Engineer: The target is the haemophore haem-binding domain-containing protein from Nocardia ninae: MQYHRVLAGILTIATLTLTGPALGAAHAAPPPVNKEEVKTCVNQELKDNNNRDYRVTDGELETLIKIVDAEIDKPRKSLNKAELKALRESVESQMRKQMPEASADSIDRIVENLPHYILDCVARARNKN

The starting nanobody, numbered sequentially along its chain, is: QVQLQESGGGLVQAGGSLRLSCAASGTLLILYAMGWYRQAPGKEREFVATIDDDDITNYADSVKGRFTISRDNAKNTVYLQMNSLKPEDTAVYYCAVERPRRGEPGYWGQGTQVTVSS

Here is the predicted structure of the unmutated complex.
Amino acid sequence: MQYHRVLAGILTIATLTLTGPALGAAHAAPPPVNKEEVKTCVNQELKDNNNRDYRVTDGELETLIKIVDAEIDKPRKSLNKAELKALRESVESQMRKQMPEASADSIDRIVENLPHYILDCVARARNKN
Amino acid sequence: QVQLQESGGGLVQAGGSLRLSCAASGTLLILYAMGWYRQAPGKEREFVATIDDDDITNYADSVKGRFTISRDNAKNTVYLQMNSLKPEDTAVYYCAVERPRRGEPGYWGQGTQVTVSS
Repeated sequence: MQYHRVLAGILTIATLTLTGPALGAAHAAPPPVNKEEVKTCVNQELKDNNNRDYRVTDGELETLIKIVDAEIDKPRKSLNKAELKALRESVESQMRKQMPEASADSIDRIVENLPHYILDCVARARNKN
Repeated sequence: QVQLQESGGGLVQAGGSLRLSCAASGTLLILYAMGWYRQAPGKEREFVATIDDDDITNYADSVKGRFTISRDNAKNTVYLQMNSLKPEDTAVYYCAVERPRRGEPGYWGQGTQVTVSS
């Protein structure tokens, strides 16, 4: 178990002021993350662990990445056990809807691993910014 | 990806103490079980201690009462406090992140040498 400065190419829109390690008041909101970077990171984790921790086809990977894409759009304040549990439940629900022919064992193996990849990849993206 | 870096090893007299650290990057240690393992020359790597994501600990019989595993989630770091060291504790010590399927290490550090002289 267990267990950025001024963006010269786009500087006329001052909407990226929180991209980077700058922290404001005593308790700032988490910095925004590049969602494509997170998705790429998760996709790589899924591929790297395929045929070791679970077995999925390329078509199934495409479906899993659509699920990931929807999950990373959701706001996340903390990257903790409560978020892990919620993410496991959401991924399982979406797999049952979008992959109705997946076996229970296949779903269990993905639900055990994919939420960890998502949270780890969000954390990595936050640490770069 | 996941990188684990052990530190704190060295040479110590029997009866002495060391504290090993394992700093992690690329993964959120609070979400995983973590373990310490050791390997003496010519022997298989053996279990030393684990701490699960609910902070439940488990120890090999040979180290119970002498070693304490803990972690600092804010520093993404796991520790092994080793007291009352014996020459038999001489080994390379590895930290590991266990796979979510439990009971099996997935990622390993490079190891740190602990040498206990008599």

Analyst: All structures and binding outcomes here are computed, not measured.

Engineer: In CDR3, R101 forms a salt bridge with target E112 but sits near the like-charged R109. What does R101Y do?

Analyst: It is predicted to weaken binding greatly. No reliable pose emerges, so the explanation is tentative: the salt bridge may matter more here than the repulsion.

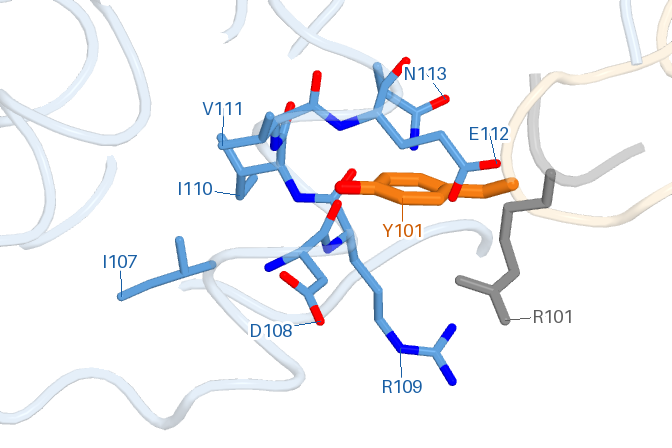
R101Y overlaid on the earlier pose near target R109 and E112, with the old side chain gray, the new one orange and target residues blue. The close-ups each come from a single predicted structure, whose polar contacts are dashed; some don't hold up in repeat predictions, and the text doesn't count them.

Engineer: What about L31M+P100R+P105F? In CDR1, L31 touches target N80, K81, L84 and L119. In CDR3, P100 touches E112 and H116, while P105 has no stable contact.

Analyst: This candidate is inferior by the score and docks differently. M31 meets target L84, H116 and L119, and F105 stays unengaged. R100 pairs with E45 but approaches the positive R52, a possible cost, though no single substitution can be blamed.

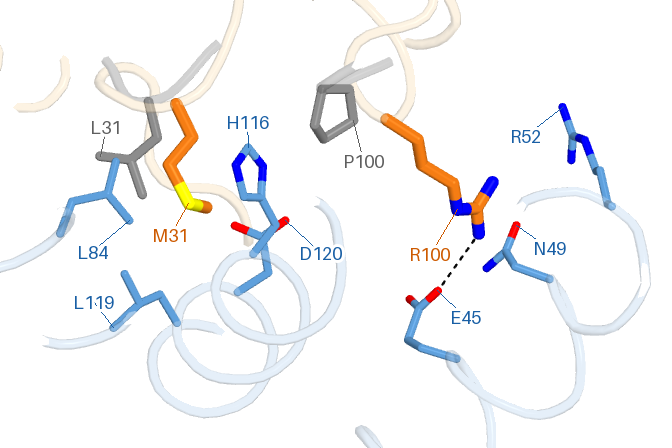
L31M+P100R with target E45, R52, L84, H116 and L119.

Engineer: G26 in CDR1 hydrogen-bonds to target R124 through its backbone. How does G26Y fare?

Analyst: It is a far poorer predicted binder, with no dependable placement. The loop may need glycine's small size or backbone freedom.

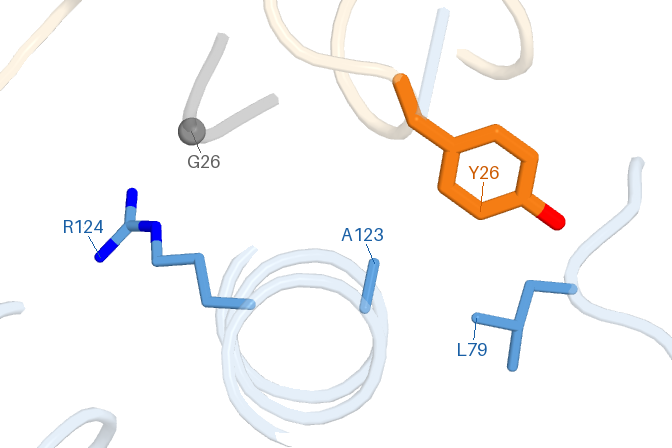
G26Y overlaid on the earlier pose near target L79, A123 and R124.

Engineer: And D52N, at a CDR2 position without a lasting target contact?

Analyst: The score is essentially unchanged, so the baseline stays. N52 makes no lasting contact either, although the pose shifts and binder Q1 gains a hydrogen bond to target R124. This charge seems to matter little.

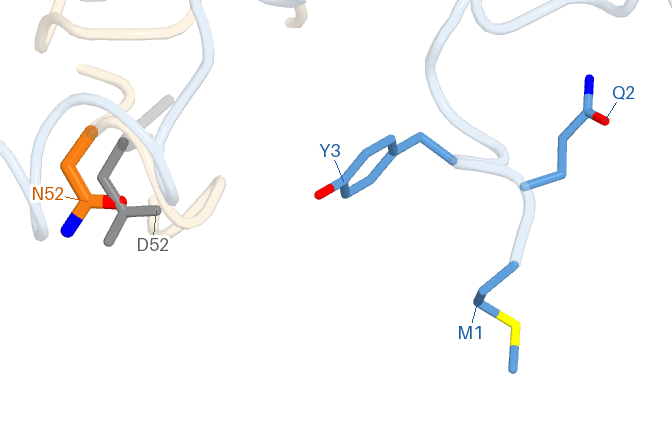
D52N with target M1, Q2 and Y3.

Engineer: Consider Y32T+A33S+P100I. In CDR1, Y32 rests against target H116 and hydrogen-bonds to D120, while A33 has no regular partner. P100 touches E112 and H116.

Analyst: Together they are predicted to weaken binding. In a different pose, T32 and S33 make no stable contacts, while I100 touches target R88 and E112, bonding to the latter through its backbone. Losing the tyrosine's contacts is a plausible cause, but it is not isolated.

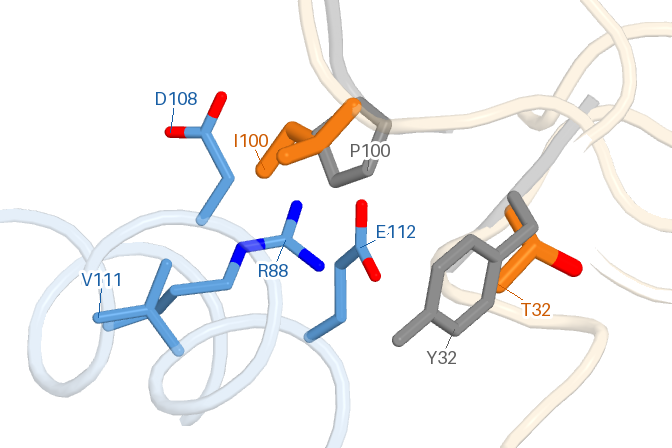
Y32T+P100I with target R88, D108, V111 and E112, the old binder overlaid on the new pose.

Engineer: E98 in CDR3 has no consistent target contact. What happens with E98K?

Analyst: It is superior by the score and becomes the baseline. K98 finds no consistent partner either, the pose shifts, and binder P100 loses target E112. The contacts do not explain the gain.

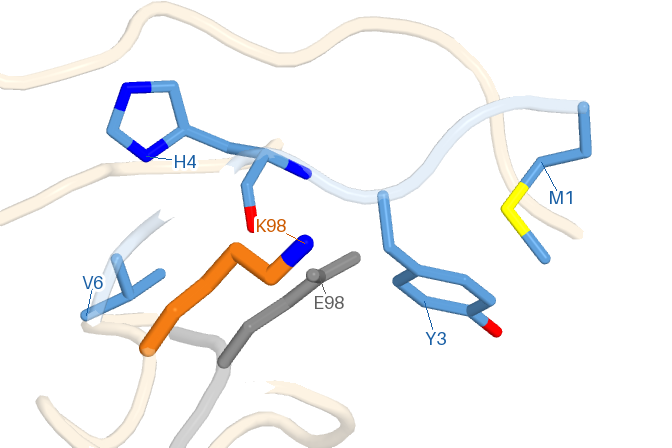
E98K with target M1, Y3, H4 and V6.

Engineer: On that baseline, take I30F+L31M+D53N. I30 in CDR1 only grazes target L79 and K81, and L31 touches N80, K81, L84 and L119. Binder D53 in CDR2 has a backbone hydrogen bond to K81.

Analyst: This is a better predicted binder, and all three substitutions carry forward. F30 lies against target L79, N80, K81 and L84, M31 reaches L84, H116 and L119, and N53 keeps the backbone bond. As the pose shifts, binder R102 gains a salt bridge to target D53 and binder R99 leaves target R52. Fuller coverage of the leucine-rich patch probably helps, but the credit belongs to the set, and L31M was also in an inferior candidate.

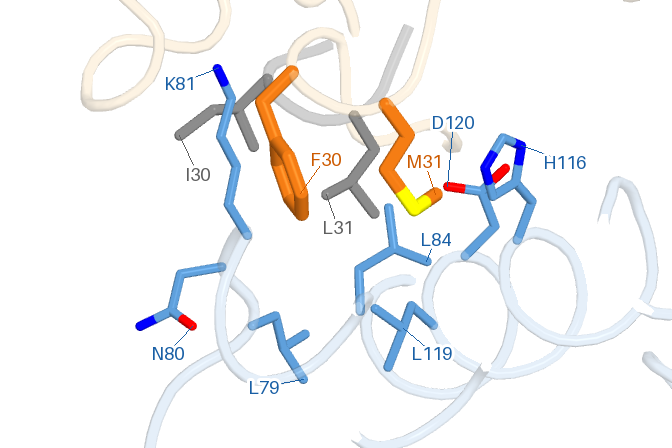
I30F+L31M with target L79, N80, K81, L84, H116 and L119.

Engineer: In this baseline, P100 touches target E112. What does P100H change?

Analyst: It is predicted to strengthen binding and joins the baseline. H100 lies against target R52 and hydrogen-bonds to both R52 and target D53, which proline's side chain cannot do. Binder R99 gains salt bridges to E45 and D120, and Y32 now also rests on D120. These gains apparently outweigh binder R101 losing its packing with E112 and R102 losing its salt bridge.

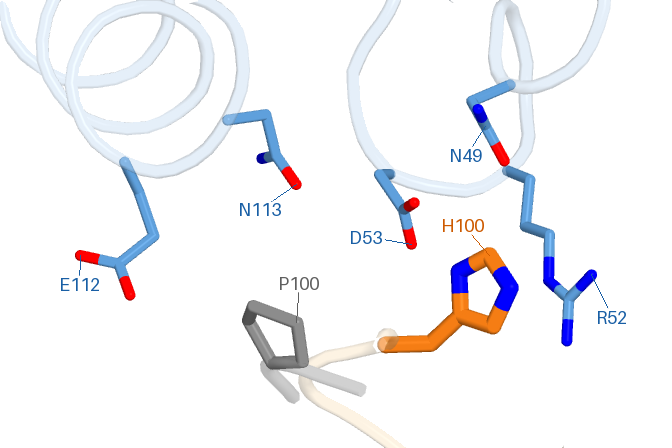
P100H with target N49, R52, D53, E112 and N113.

Engineer: G26 still has its backbone bond to target R124. How does G26Y do in this setting?

Analyst: By the score, it is far inferior. Y26 hydrogen-bonds to target D120 and binder M31 gains contact there, but binder T27, L28 and Y32 all lose their hydrogen bonds to it. The bulky ring seems to disrupt the network that holds CDR1.

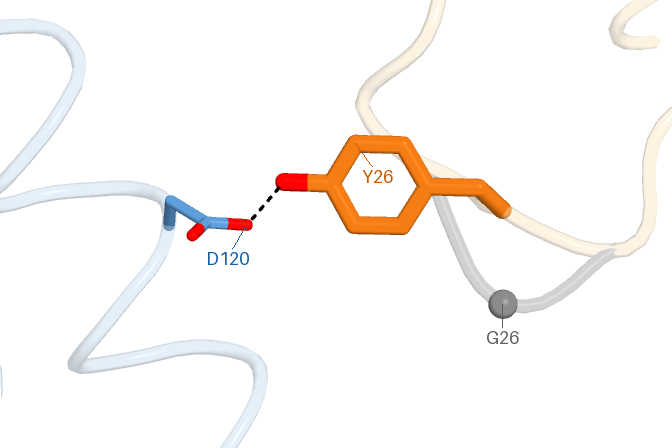
G26Y with target D120, the old binder overlaid on the new pose.

Engineer: R99 in CDR3 bridges to target E45 and D120, though it is near the positive R124. What about R99S?

Analyst: Predicted binding weakens sharply. S99 holds no contact, and binder H100 loses its bond to target D53, although R102 is no longer near target R109. Serine presumably lacks the reach and charge to serve the two acids.

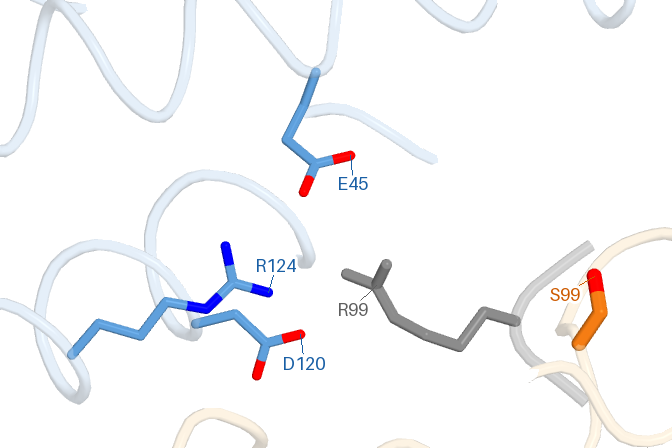
R99S with target E45, D120 and R124.

Engineer: M31 sits against target L84, H116 and L119. How does M31I compare?

Analyst: It makes a much poorer predicted binder. I31 retains only H116. Isoleucine is hydrophobic too, but it is shorter and branches near the backbone, which probably keeps it from the leucines that both methionine and leucine reach.

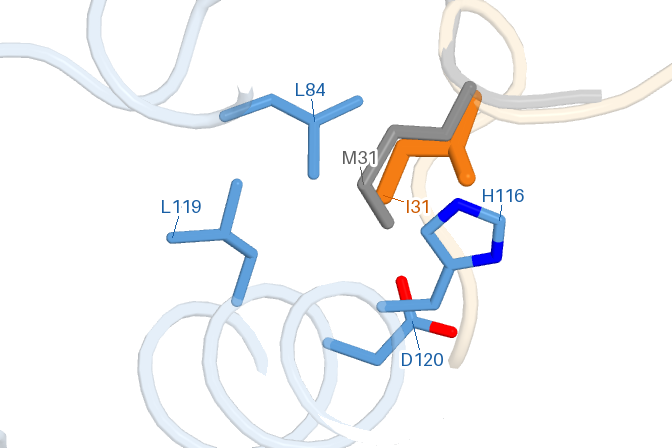
M31I with target L84, H116, L119 and D120.

Engineer: What of G26A, where glycine's backbone bonds to target R124?

Analyst: That candidate is greatly inferior by the score. A26 keeps the bond and even adds packing against R124, so the contacts do not account for it. Alongside the tyrosine results, it suggests that the loop needs a backbone shape that suits glycine.

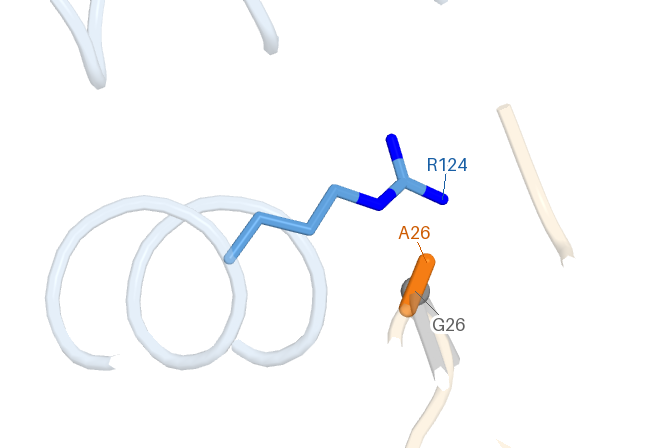
G26A with target R124.

Engineer: F30 covers target L79, N80, K81 and L84. What is the prediction for F30R?

Analyst: Binding is expected to be much weaker, and the complex cannot be modelled with confidence. A charged group probably suits the leucines poorly and may be repelled by K81.

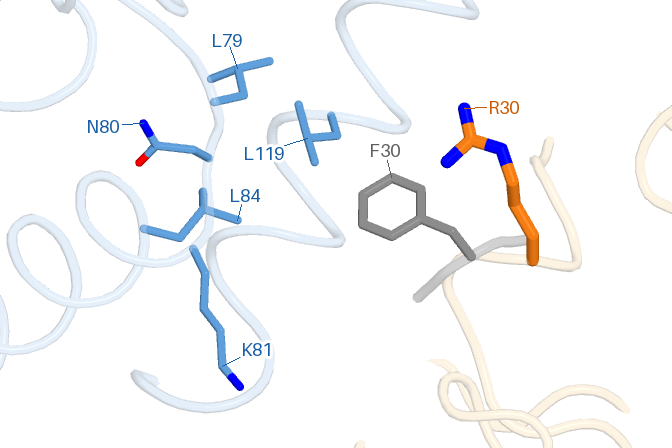
F30R with target L79, N80, K81, L84 and L119.

Engineer: Y32 touches target H116 and D120 and hydrogen-bonds to D120. And Y32N?

Analyst: It is a far poorer predicted binder, without a trustworthy pose. Asparagine can form hydrogen bonds, but like threonine it lacks tyrosine's reach and broad ring, which may be what this site needs.

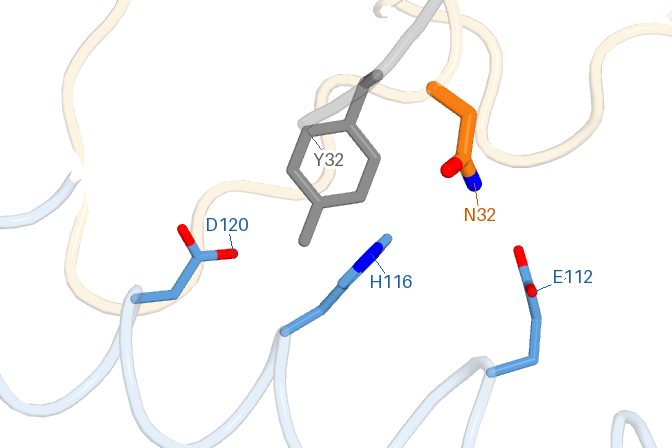
Y32N overlaid on the earlier pose near target E112, H116 and D120.

Engineer: How about R99G, at the arginine paired with target E45 and D120?

Analyst: It is predicted to weaken binding severely. G99 has no stable contact, the pose shifts, and binder H100 loses its hold on target R52 and D53. As with serine, the result suggests that arginine both supplies salt bridges and helps position its neighbour.

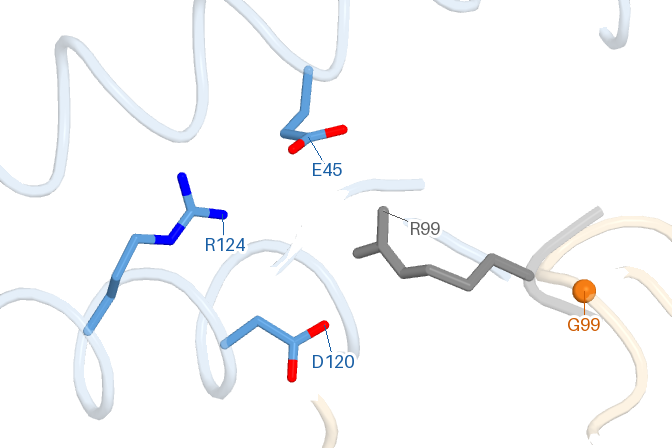
R99G with target E45, D120 and R124.

Engineer: Which design comes out best overall?

Analyst: The baseline carrying I30F+L31M+D53N+E98K+P100H. It is far superior to the start by the score, and its interface is predicted with confidence.

Its sequence is: QVQLQESGGGLVQAGGSLRLSCAASGTLLFMYAMGWYRQAPGKEREFVATIDNDDITNYADSVKGRFTISRDNAKNTVYLQMNSLKPEDTAVYYCAVKRHRRGEPGYWGQGTQVTVSS

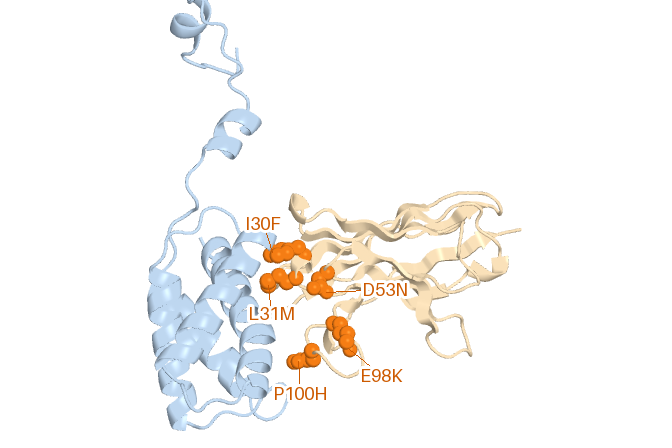
The whole final complex, with the target pale blue, the binder pale orange and side chains that differ from the start as orange spheres.

Engineer: What does this target want from a binder?

Analyst: The predictions favor a CDR1 that covers the hydrophobic patch around target L79, L84 and L119, using binder L28, an aromatic F30 and a long, flexible M31. Target D120 takes hydrogen bonds from binder T27, the L28 backbone and Y32, whose ring also meets H116. The backbones of binder G26 and N53 hold target R124 and K81 respectively.

In CDR3, they favor a long, positive R99 for target E45 and D120, beside a polar H100 for target R52 and D53. Lysine is preferred to glutamate at binder position 98, for reasons that remain unclear.

They argue against enlarging the binder's G26, putting a positive charge at 30, branching near the backbone at 31, or shortening 32 or 99. Tyrosine at 101 is also disfavored, at least in the starting design.